# Notebook: reshaping an antibody Fv against a bacterial adenosyltransferase domain

The target was the C-terminal domain-containing protein of a bacterial S-adenosyl-l-methionine hydroxide adenosyltransferase; the chain used may be one domain of the whole protein. The binder was an antibody Fv, a heavy-chain and a light-chain variable domain.

Target sequence: MKVESSPLVVYNDDSITGRVVYIDSFGNAVTNIDKSLFDRVHRARNYTIYIQGPYSKIRYISSGYSSHYPGQIFALFNSLGLLELGVYQGNIATLENINTATEIKIRFDK

Starting design: VH: EVQLLESGPGLVKPSQTLSLTCTVSGGSITARHQVWSWIRQHPGKGLEWIGYILPDGRSRYNPSLKSRVAMSVDTSKNQFSLTLSSVTAADTAVYYCARFDALLITWSIWGQGTLVTVSS VL: DIQMTQSPSSLSASVGDRVTIACRASQSISINLNWYQQKPGKAPKLLIYAASYLHSGVPSRFSGSGSGTDFTLTISSVRPEDFATYFCQQGNIDQSTFGQGTKVDIK

Structure prediction before any mutation:
Amino acid sequence: MKVESSPLVVYNDDSITGRVVYIDSFGNAVTNIDKSLFDRVHRARNYTIYIQGPYSKIRYISSGYSSHYPGQIFALFNSLGLLELGVYQGNIATLENINTATEIKIRFDK
Amino acid sequence: EVQLLESGPGLVKPSQTLSLTCTVSGGSITARHQVWSWIRQHPGKGLEWIGYILPDGRSRYNPSLKSRVAMSVDTSKNQFSLTLSSVTAADTAVYYCARFDALLITWSIWGQGTLVTVSS
Amino acid sequence: DIQMTQSPSSLSASVGDRVTIACRASQSISINLNWYQQKPGKAPKLLIYAASYLHSGVPSRFSGSGSGTDFTLTISSVRPEDFATYFCQQGNIDQSTFGQGTKVDIK
Repeated sequence: MKVESSPLVVYNDDSITGRVVYIDSFGNAVTNIDKSLFDRVHRARNYTIYIQGPYSKIRYISSGYSSHYPGQIFALFNSLGLLELGVYQGNIATLENINTATEIKIRFDK
Repeated sequence: EVQLLESGPGLVKPSQTLSLTCTVSGGSITARHQVWSWIRQHPGKGLEWIGYILPDGRSRYNPSLKSRVAMSVDTSKNQFSLTLSSVTAADTAVYYCARFDALLITWSIWGQGTLVTVSS
Repeated sequence: DIQMTQSPSSLSASVGDRVTIACRASQSISINLNWYQQKPGKAPKLLIYAASYLHSGVPSRFSGSGSGTDFTLTISSVRPEDFATYFCQQGNIDQSTFGQGTKVDIK
């Protein structure tokens, strides 16, 4: 499996650390964490996605935008193949004070 | 090798709409991780980001230009386009299309640029 | 909105000189800082991304350093083809800002 990554993404057996690349017109945060890299490291384990530390956590990656409750923070892989974070019917960038200096960490359970 | 080429009129009168097209060759406009952008450079000055568009039509524009800018993509022609309405002499610049690489977080491929002059 | 300030705005150098160009961001951008070279009548050319990584095909005499708010581009021994204008750029695409440029002229 070909792994798409960047020197700005640090990973090991138990974690991936990337960053926000841009904020789209809906206020969703697009990261540099590629699906092929996630799939390589994931190995069918549970995981947690952290936004700016331990208080904002996402424990799953959705298949689409429309399967969420209003105000729910979500993650998905977008049409560019990149991990995207949002708030259903909201703006995650303003809600979580996200910009392109924001680090996004995924930790995989043992 | 991916290449980008800007095309469109080099002279536009004040109050008219500037229209440019970028043709992508040697690769697909739907390539993964790639974001399609317009950037301009005023004479003797620095670079100014105008906006970007994704193959699915999602776009974002520089707030200072947002009310006058529109972008579109035509995947069947492997092209993306820019319109800028109500132009003035301040819109005179070299206009570049560029490919942003979301993995490198930078513009890795640029067109050659096209000078657009706004003059009576 | 993040402002990028380059210094100096211009400099003169002789072939073989060591040249340094500074770029400062108005707030921390971590390592999300890129450097471009532009020659007259040409499009910008990517030199360095992520503060310190050389883009493919860029000569090793170019180097970048820094993180947070203060960044430096260095040309260890200037060659005739290096006389150009250099721009820094913070990596945020959606309000991307460039430094005003540093013109490097032959002395």

Residues are numbered sequentially along each chain, so antibody positions may differ from standard schemes. The site was built mostly from strands and loops. It mixed greasy residues (target L8, V21, L80, L82) with acidic ones (target D24, D34, E84), and Y22 and S79 lay among them. Structures and outcomes alike were computed, never measured at the bench. Each step tested one or two mutations on the baseline, meaning the best design so far, and a mutation was kept only if the prediction favored it.

## Step 1: Heavy-chain R58S

This mutation in CDR-H2 came out behind the baseline in the prediction, so R58 stayed. In the baseline, heavy-chain R58 formed salt bridges with target D24 and E84, lay against F26 and hydrogen-bonded to Y65. With serine there, the model gave no trustworthy placement of the interface, so no new contacts can be read. The likely reason is charge: serine is short and neutral, and cannot form a salt bridge with either acid.

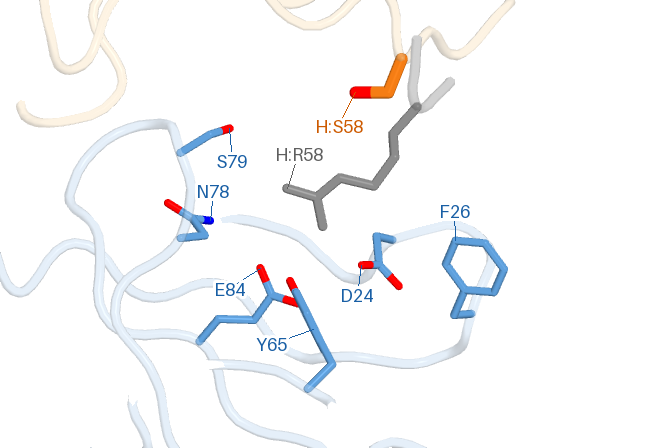
Close-up of heavy-chain R58S, with the old side chain in gray, the new one in orange and target residues in blue, among them D24, Y65 and E84. Throughout, dashed lines are the polar contacts of just the one model drawn; the text goes by what most predictions agree on, which may be fewer bonds.

## Step 2: Heavy-chain L54M/D56H

The pair, also in CDR-H2, fell far behind in the prediction and was dropped. Heavy-chain L54 had rested against target L80, while heavy-chain D56 had hydrogen-bonded to target S79. Neither replacement could be placed with confidence. Methionine is still hydrophobic, whereas histidine removes the aspartate's negative charge, so the second change was the larger chemical shift. That is only a hint, because the two mutations were never separated.

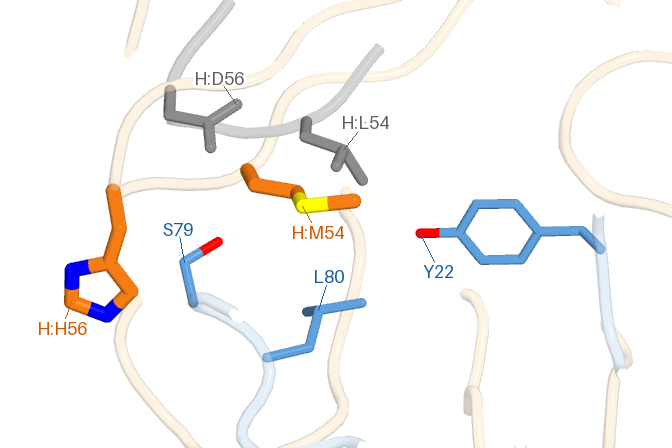
Close-up of heavy-chain L54M and D56H, with target Y22, S79 and L80.

## Step 3: Light-chain I93V/D94E

These two neighboring CDR-L3 mutations came out behind the baseline, which was left unchanged. Light-chain I93 had been in contact with the ring of target Y22, and light-chain D94 had hydrogen-bonded to the backbone of target I23. Both changes were conservative: valine is slightly smaller than isoleucine, and glutamate keeps the acid on a longer side chain. The interface was again not placed reliably, so the contacts don't show which change mattered, or why.

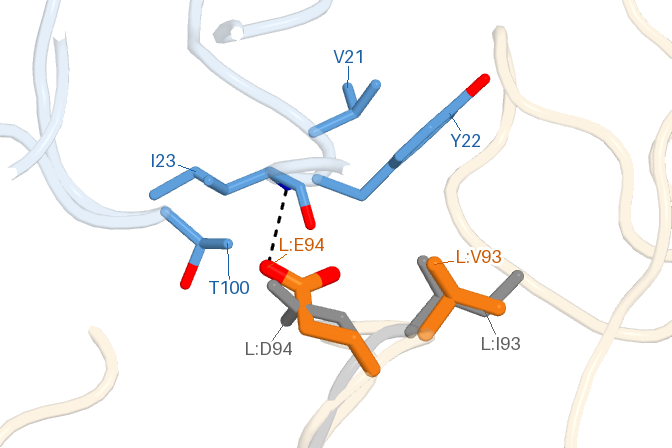
Close-up of light-chain I93V and D94E, with target V21, Y22, I23 and T100.

## Step 4: Heavy-chain R32T/H33G

Together, these CDR-H1 mutations landed far behind in the prediction, and the baseline stood. Heavy-chain R32 had made a salt bridge with target D34. Heavy-chain H33 had touched E4, D34 and L82, hydrogen-bonded to D34, and paired backbone to backbone with L80. No dependable pose came back for the double mutant. Threonine has no charge to offer D34, which may be part of the cost, but glycine also stripped away the neighboring side chain, and this step could not divide the blame.

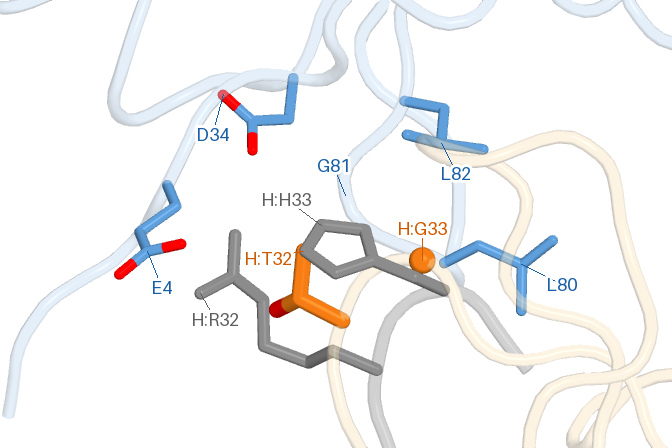
Close-up of heavy-chain R32T and H33G, with target E4, D34, L80 and L82.

## Step 5: Heavy-chain H33A

On its own, this mutation came out ahead in the prediction and became the new baseline. The histidine's hydrogen bond to target D34 and its contact with E4 disappeared. Heavy-chain A33 kept the backbone pairing with L80 and still touched L82. A small nonpolar side chain probably suits L82, and alanine keeps a methyl group there that glycine lacks.

Contacts shifted elsewhere too. Heavy-chain L103 moved from E4 to N32, heavy-chain I105 reached R19, and light-chain Y53 reached L8. In exchange, heavy-chain R60 lost its hydrogen bond to the backbone of D24, and light-chain I31 lost its contact with L8.

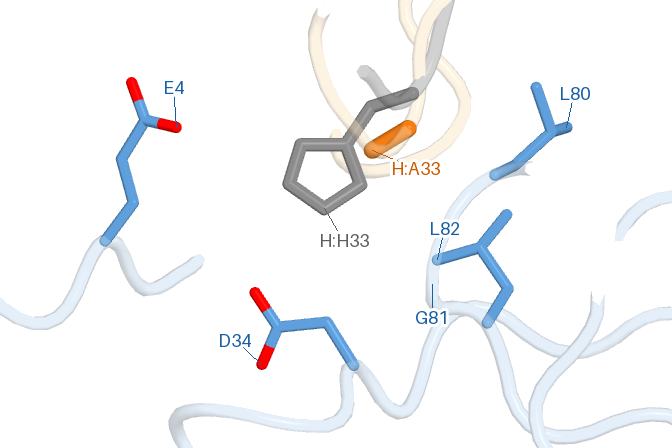
Close-up of heavy-chain H33A, with target E4, D34, L80 and L82.

## Step 6: Light-chain N32T/D94G

This pair came out ahead in the prediction and was carried forward. Light-chain N32, in CDR-L1, had hydrogen-bonded to the backbone of target T100; T32 lay against R19 instead. Light-chain D94, in CDR-L3, had by now only grazed Y22 and I23, and G94 made no lasting contact at all. Light-chain I31 regained L8, while light-chain Y53 lost it and the salt bridge from heavy-chain R32 to D34 was absent from this model.

One possible reason for the gain is that glycine took a negative charge away from a region that already holds target D24. The two mutations arrived together, however, so neither can claim the credit.

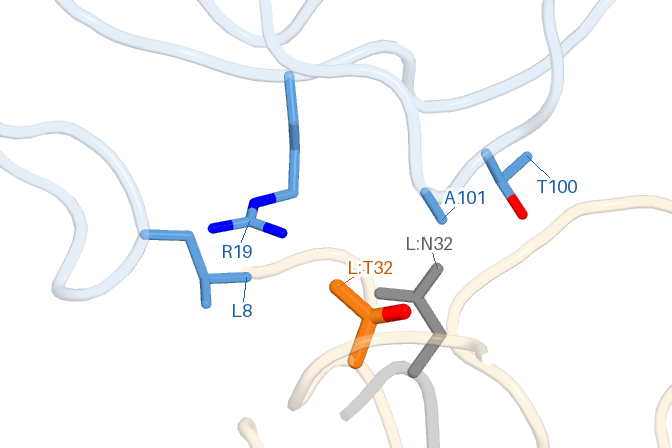
Close-up of light-chain N32T, with target L8, R19, T100 and A101.

## Step 7: Heavy-chain L54H/light-chain G91D

The combination fell far behind in the prediction and was not kept. The local picture looked respectable: heavy-chain H54 still touched target L80 and added both contact and a hydrogen bond with Y22. Light-chain D91 brushed V21 and T100 much as G91 had. Heavy-chain P55 and R58 and light-chain I31 also picked up contacts, with L80, F26 and P7 respectively.

On the other side, light-chain S30 lost its hydrogen bond to R19 and light-chain Y49 left P7. These losses look too modest to explain so large a drop, and the contacts leave it unresolved.

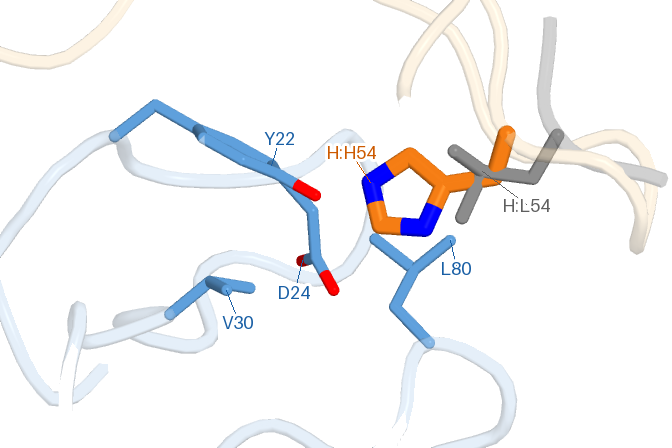
Close-up of heavy-chain L54H, with target Y22, D24, V30 and L80.

## Step 8: Heavy-chain R32S/T106S

The pair was far behind in the prediction, so the baseline was unchanged. In that baseline heavy-chain R32 only skimmed target S36 and L80, and S32 kept just the touch on L80. Heavy-chain T106, in CDR-H3, had no steady contact before or after. Heavy-chain I105 next door did lose its contact with R19. Serine removes the positive charge that could answer target D34, a plausible cost even though no salt bridge was modelled at this point.

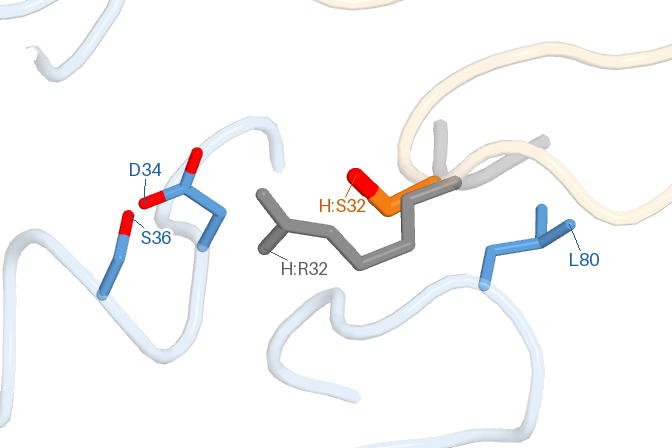
Close-up of heavy-chain R32S, with target D34, S36 and L80.

## Step 9: Heavy-chain Y52L/I105F

These mutations in CDR-H2 and CDR-H3 came out far behind, and both were discarded. The contact list, oddly, grew. Heavy-chain L52 still lay against target Y22, and F105 kept L8, R19 and V21 while adding V20 and N32. Heavy-chain P55 and A102 gained contacts with L80 and V21. More contact evidently did not mean a better prediction. Leucine did give up the aromatic ring that Y52 had set against Y22, which may have counted, but the bulkier F105 is an equally open suspect.

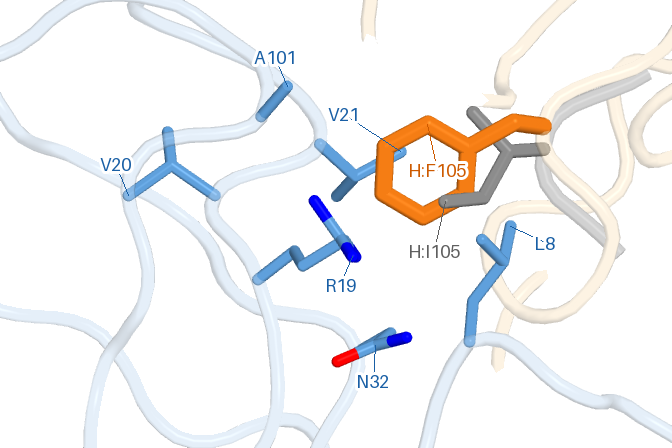
Close-up of heavy-chain I105F, with target L8, R19, V21 and N32.

## Step 10: Heavy-chain R32N/light-chain Y53R

This pair also finished far behind in the prediction, leaving the baseline in place. Heavy-chain R32 had been grazing target S36 and L80, and light-chain Y53, in CDR-L2, had rested on P7. Neither new residue was placed with confidence. Asparagine is polar but uncharged, so it cannot replace arginine near D34; arginine at light-chain 53 swapped an aromatic ring beside a proline for a charged chain. Either could have contributed.

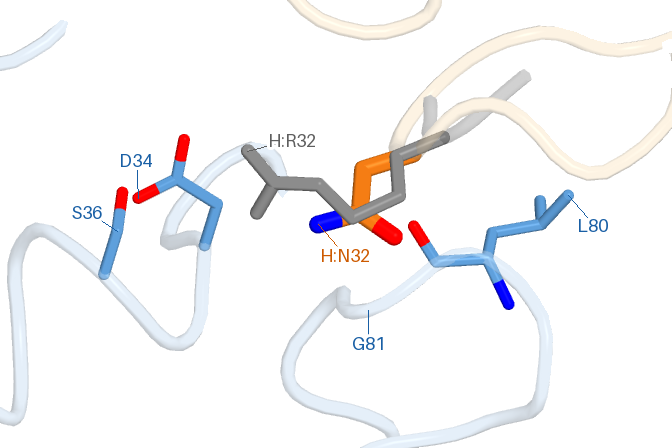
Close-up of heavy-chain R32N, with target D34, S36 and L80.

## Step 11: Heavy-chain P55H/L104M

The two mutations came out ahead in the prediction and formed the new baseline. Heavy-chain P55, in CDR-H2, had barely reached target L80. H55 lay against S79 and hydrogen-bonded to its backbone, a bond that proline's side chain cannot make. That new contact is the likeliest source of the gain. Heavy-chain M104, in CDR-H3, kept only a light touch on L8 and lost the one on S6, and light-chain Y49 lost P7. The share owed to M104 remains unknown.

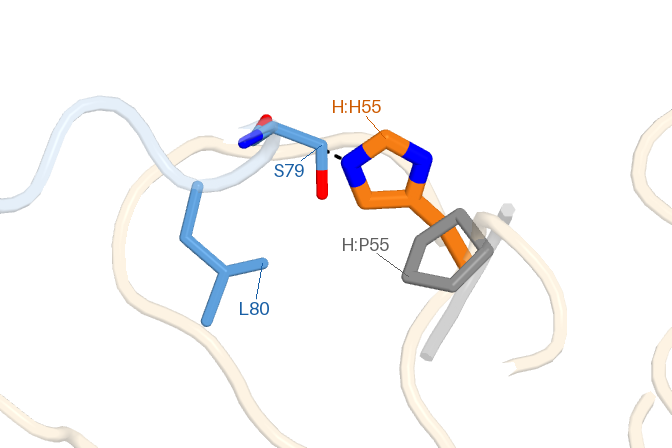
Close-up of heavy-chain P55H, with target S79 and L80.

## Step 12: Heavy-chain Y52N/light-chain I93L

This pair came out behind the baseline and was set aside. Heavy-chain N52 and light-chain L93 both still touched target Y22, and L93 added a backbone-to-backbone hydrogen bond with V21. Heavy-chain R60 gained contacts with Y22, and light-chain N92 gained a hydrogen bond to the backbone of T100. Heavy-chain F100 lost its place against V21. As with leucine earlier, asparagine removed the aromatic ring at heavy-chain 52, a possible shared weakness, though each test had a partner mutation.

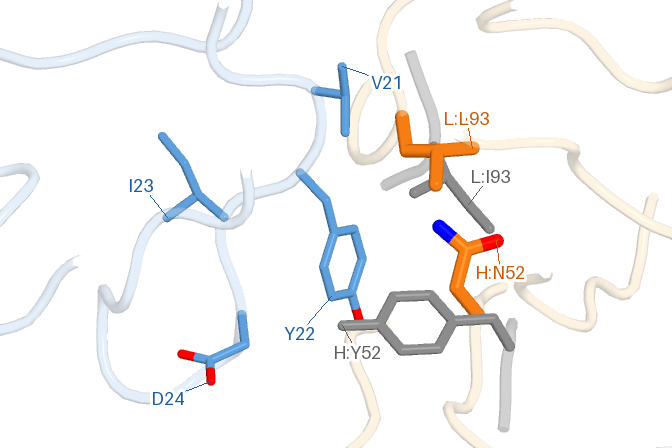
Close-up of heavy-chain Y52N and light-chain I93L, with target V21, Y22, I23 and D24.

## Step 13: Light-chain N92L

Tested alone, this CDR-L3 mutation came out behind in the prediction and N92 was retained. In the baseline, light-chain N92 hydrogen-bonded to the backbone of target V21 and lay against T100. L92 touched both residues but lost the hydrogen bond, which a leucine side chain cannot form. That polar link was probably worth more than the added greasy surface.

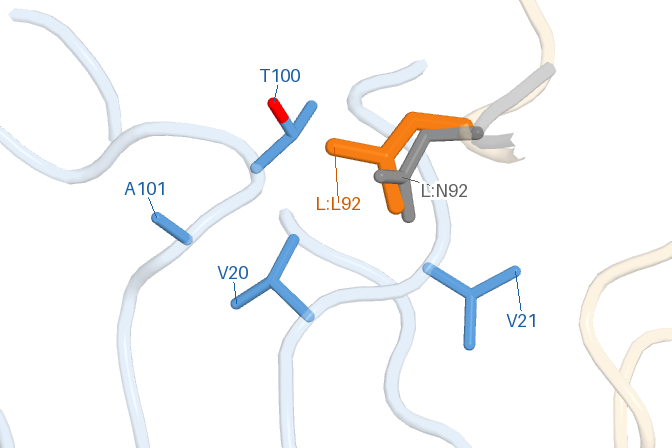
Close-up of light-chain N92L, with target V20, V21, T100 and A101.

## Step 14: Heavy-chain D56A/light-chain I31L

The pair fell far behind, and the baseline held. Heavy-chain D56 had hydrogen-bonded to target S79 and lain against it; A56 only grazed it, and neighboring H55 lost its contact with S79 as well. Light-chain I31 had rested on P7 and L8, but L31 kept just a faint touch on L8. Alanine's inability to hydrogen-bond through its side chain is a likely part of the loss, with the weakened light-chain contact a possible second part.

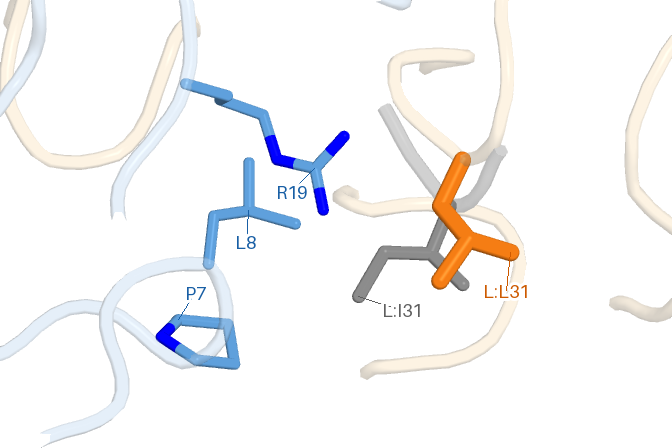
Close-up of light-chain I31L, with target P7, L8 and R19.

## Step 15: Heavy-chain H55Y/light-chain I31S

These mutations came out far behind in the prediction and were not adopted. Heavy-chain Y55 preserved the hydrogen bond to the backbone of target S79 and even added contact with L80. Light-chain S31 lost both P7 and L8, and heavy-chain I105 lost R19. Serine is small and polar, a poor stand-in for isoleucine against two nonpolar residues, so it is the more likely culprit, though Y55 was not tested separately.

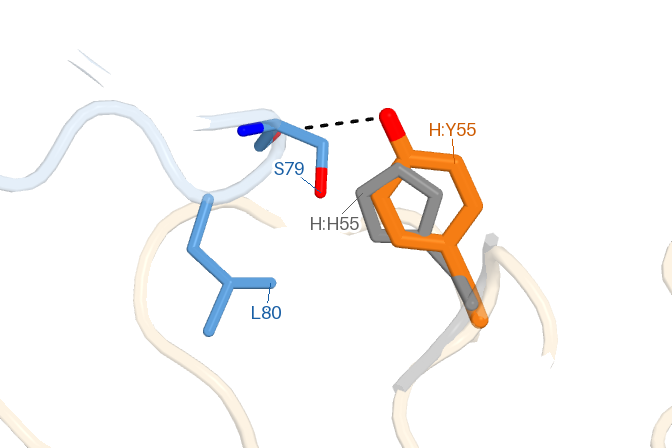
Close-up of heavy-chain H55Y, with target S79 and L80.

## The final design

The best design overall was the step 11 baseline, carrying heavy-chain H33A/P55H/L104M and light-chain N32T/D94G. It came out far ahead of the starting design in the prediction, with a confidently modelled interface. The salt bridge between heavy-chain R32 and target D34 was present in it.

Final design: VH: EVQLLESGPGLVKPSQTLSLTCTVSGGSITARAQVWSWIRQHPGKGLEWIGYILHDGRSRYNPSLKSRVAMSVDTSKNQFSLTLSSVTAADTAVYYCARFDALMITWSIWGQGTLVTVSS VL: DIQMTQSPSSLSASVGDRVTIACRASQSISITLNWYQQKPGKAPKLLIYAASYLHSGVPSRFSGSGSGTDFTLTISSVRPEDFATYFCQQGNIGQSTFGQGTKVDIK

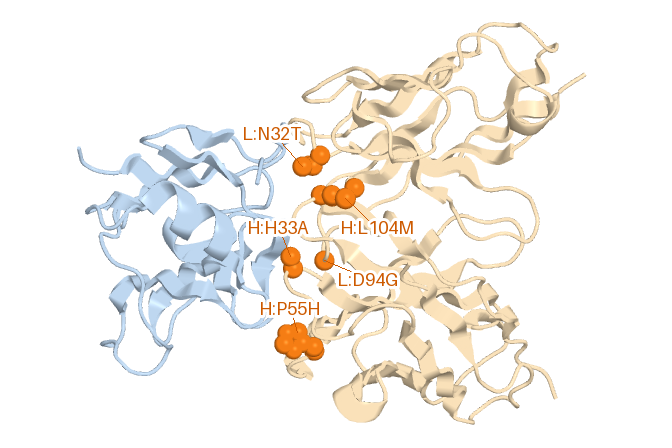
The whole final complex, with the target in pale blue, the binder in pale orange and the side chains that differ from the start as orange spheres.

## What this target wants from a binder

The predictions favored positive charge facing the target's acids. Replacing heavy-chain R58, which met E84 and at first D24, with serine was unfavorable on its own. Heavy-chain R32, opposite D34, lost out to threonine, serine and asparagine, though always alongside another mutation.

Around target S79 and L80, they favored a close polar fit with a greasy neighbor. Heavy-chain D56 and H55 both engaged S79, and L54 covered L80. Changes at 54 and 56 always scored poorly, but never alone. Beside them, a small alanine at heavy-chain 33 was clearly preferred to histidine.

On the light-chain side, N92 earned its place by hydrogen-bonding to the backbone of V21, and leucine could not replace it. I31 appeared to suit the nonpolar patch of P7 and L8 better than leucine or serine, while an aromatic residue at heavy-chain 52 and isoleucine at light-chain 93 seemed to suit Y22. These three readings rest on paired mutations and deserve separate tests.

The things to avoid, as far as the predictions go, are neutral replacements for the arginines, loss of hydrogen bonds to S79 or V21, and polar residues against P7 and L8. Nor should contacts simply be counted: some designs that gained them still fell far behind.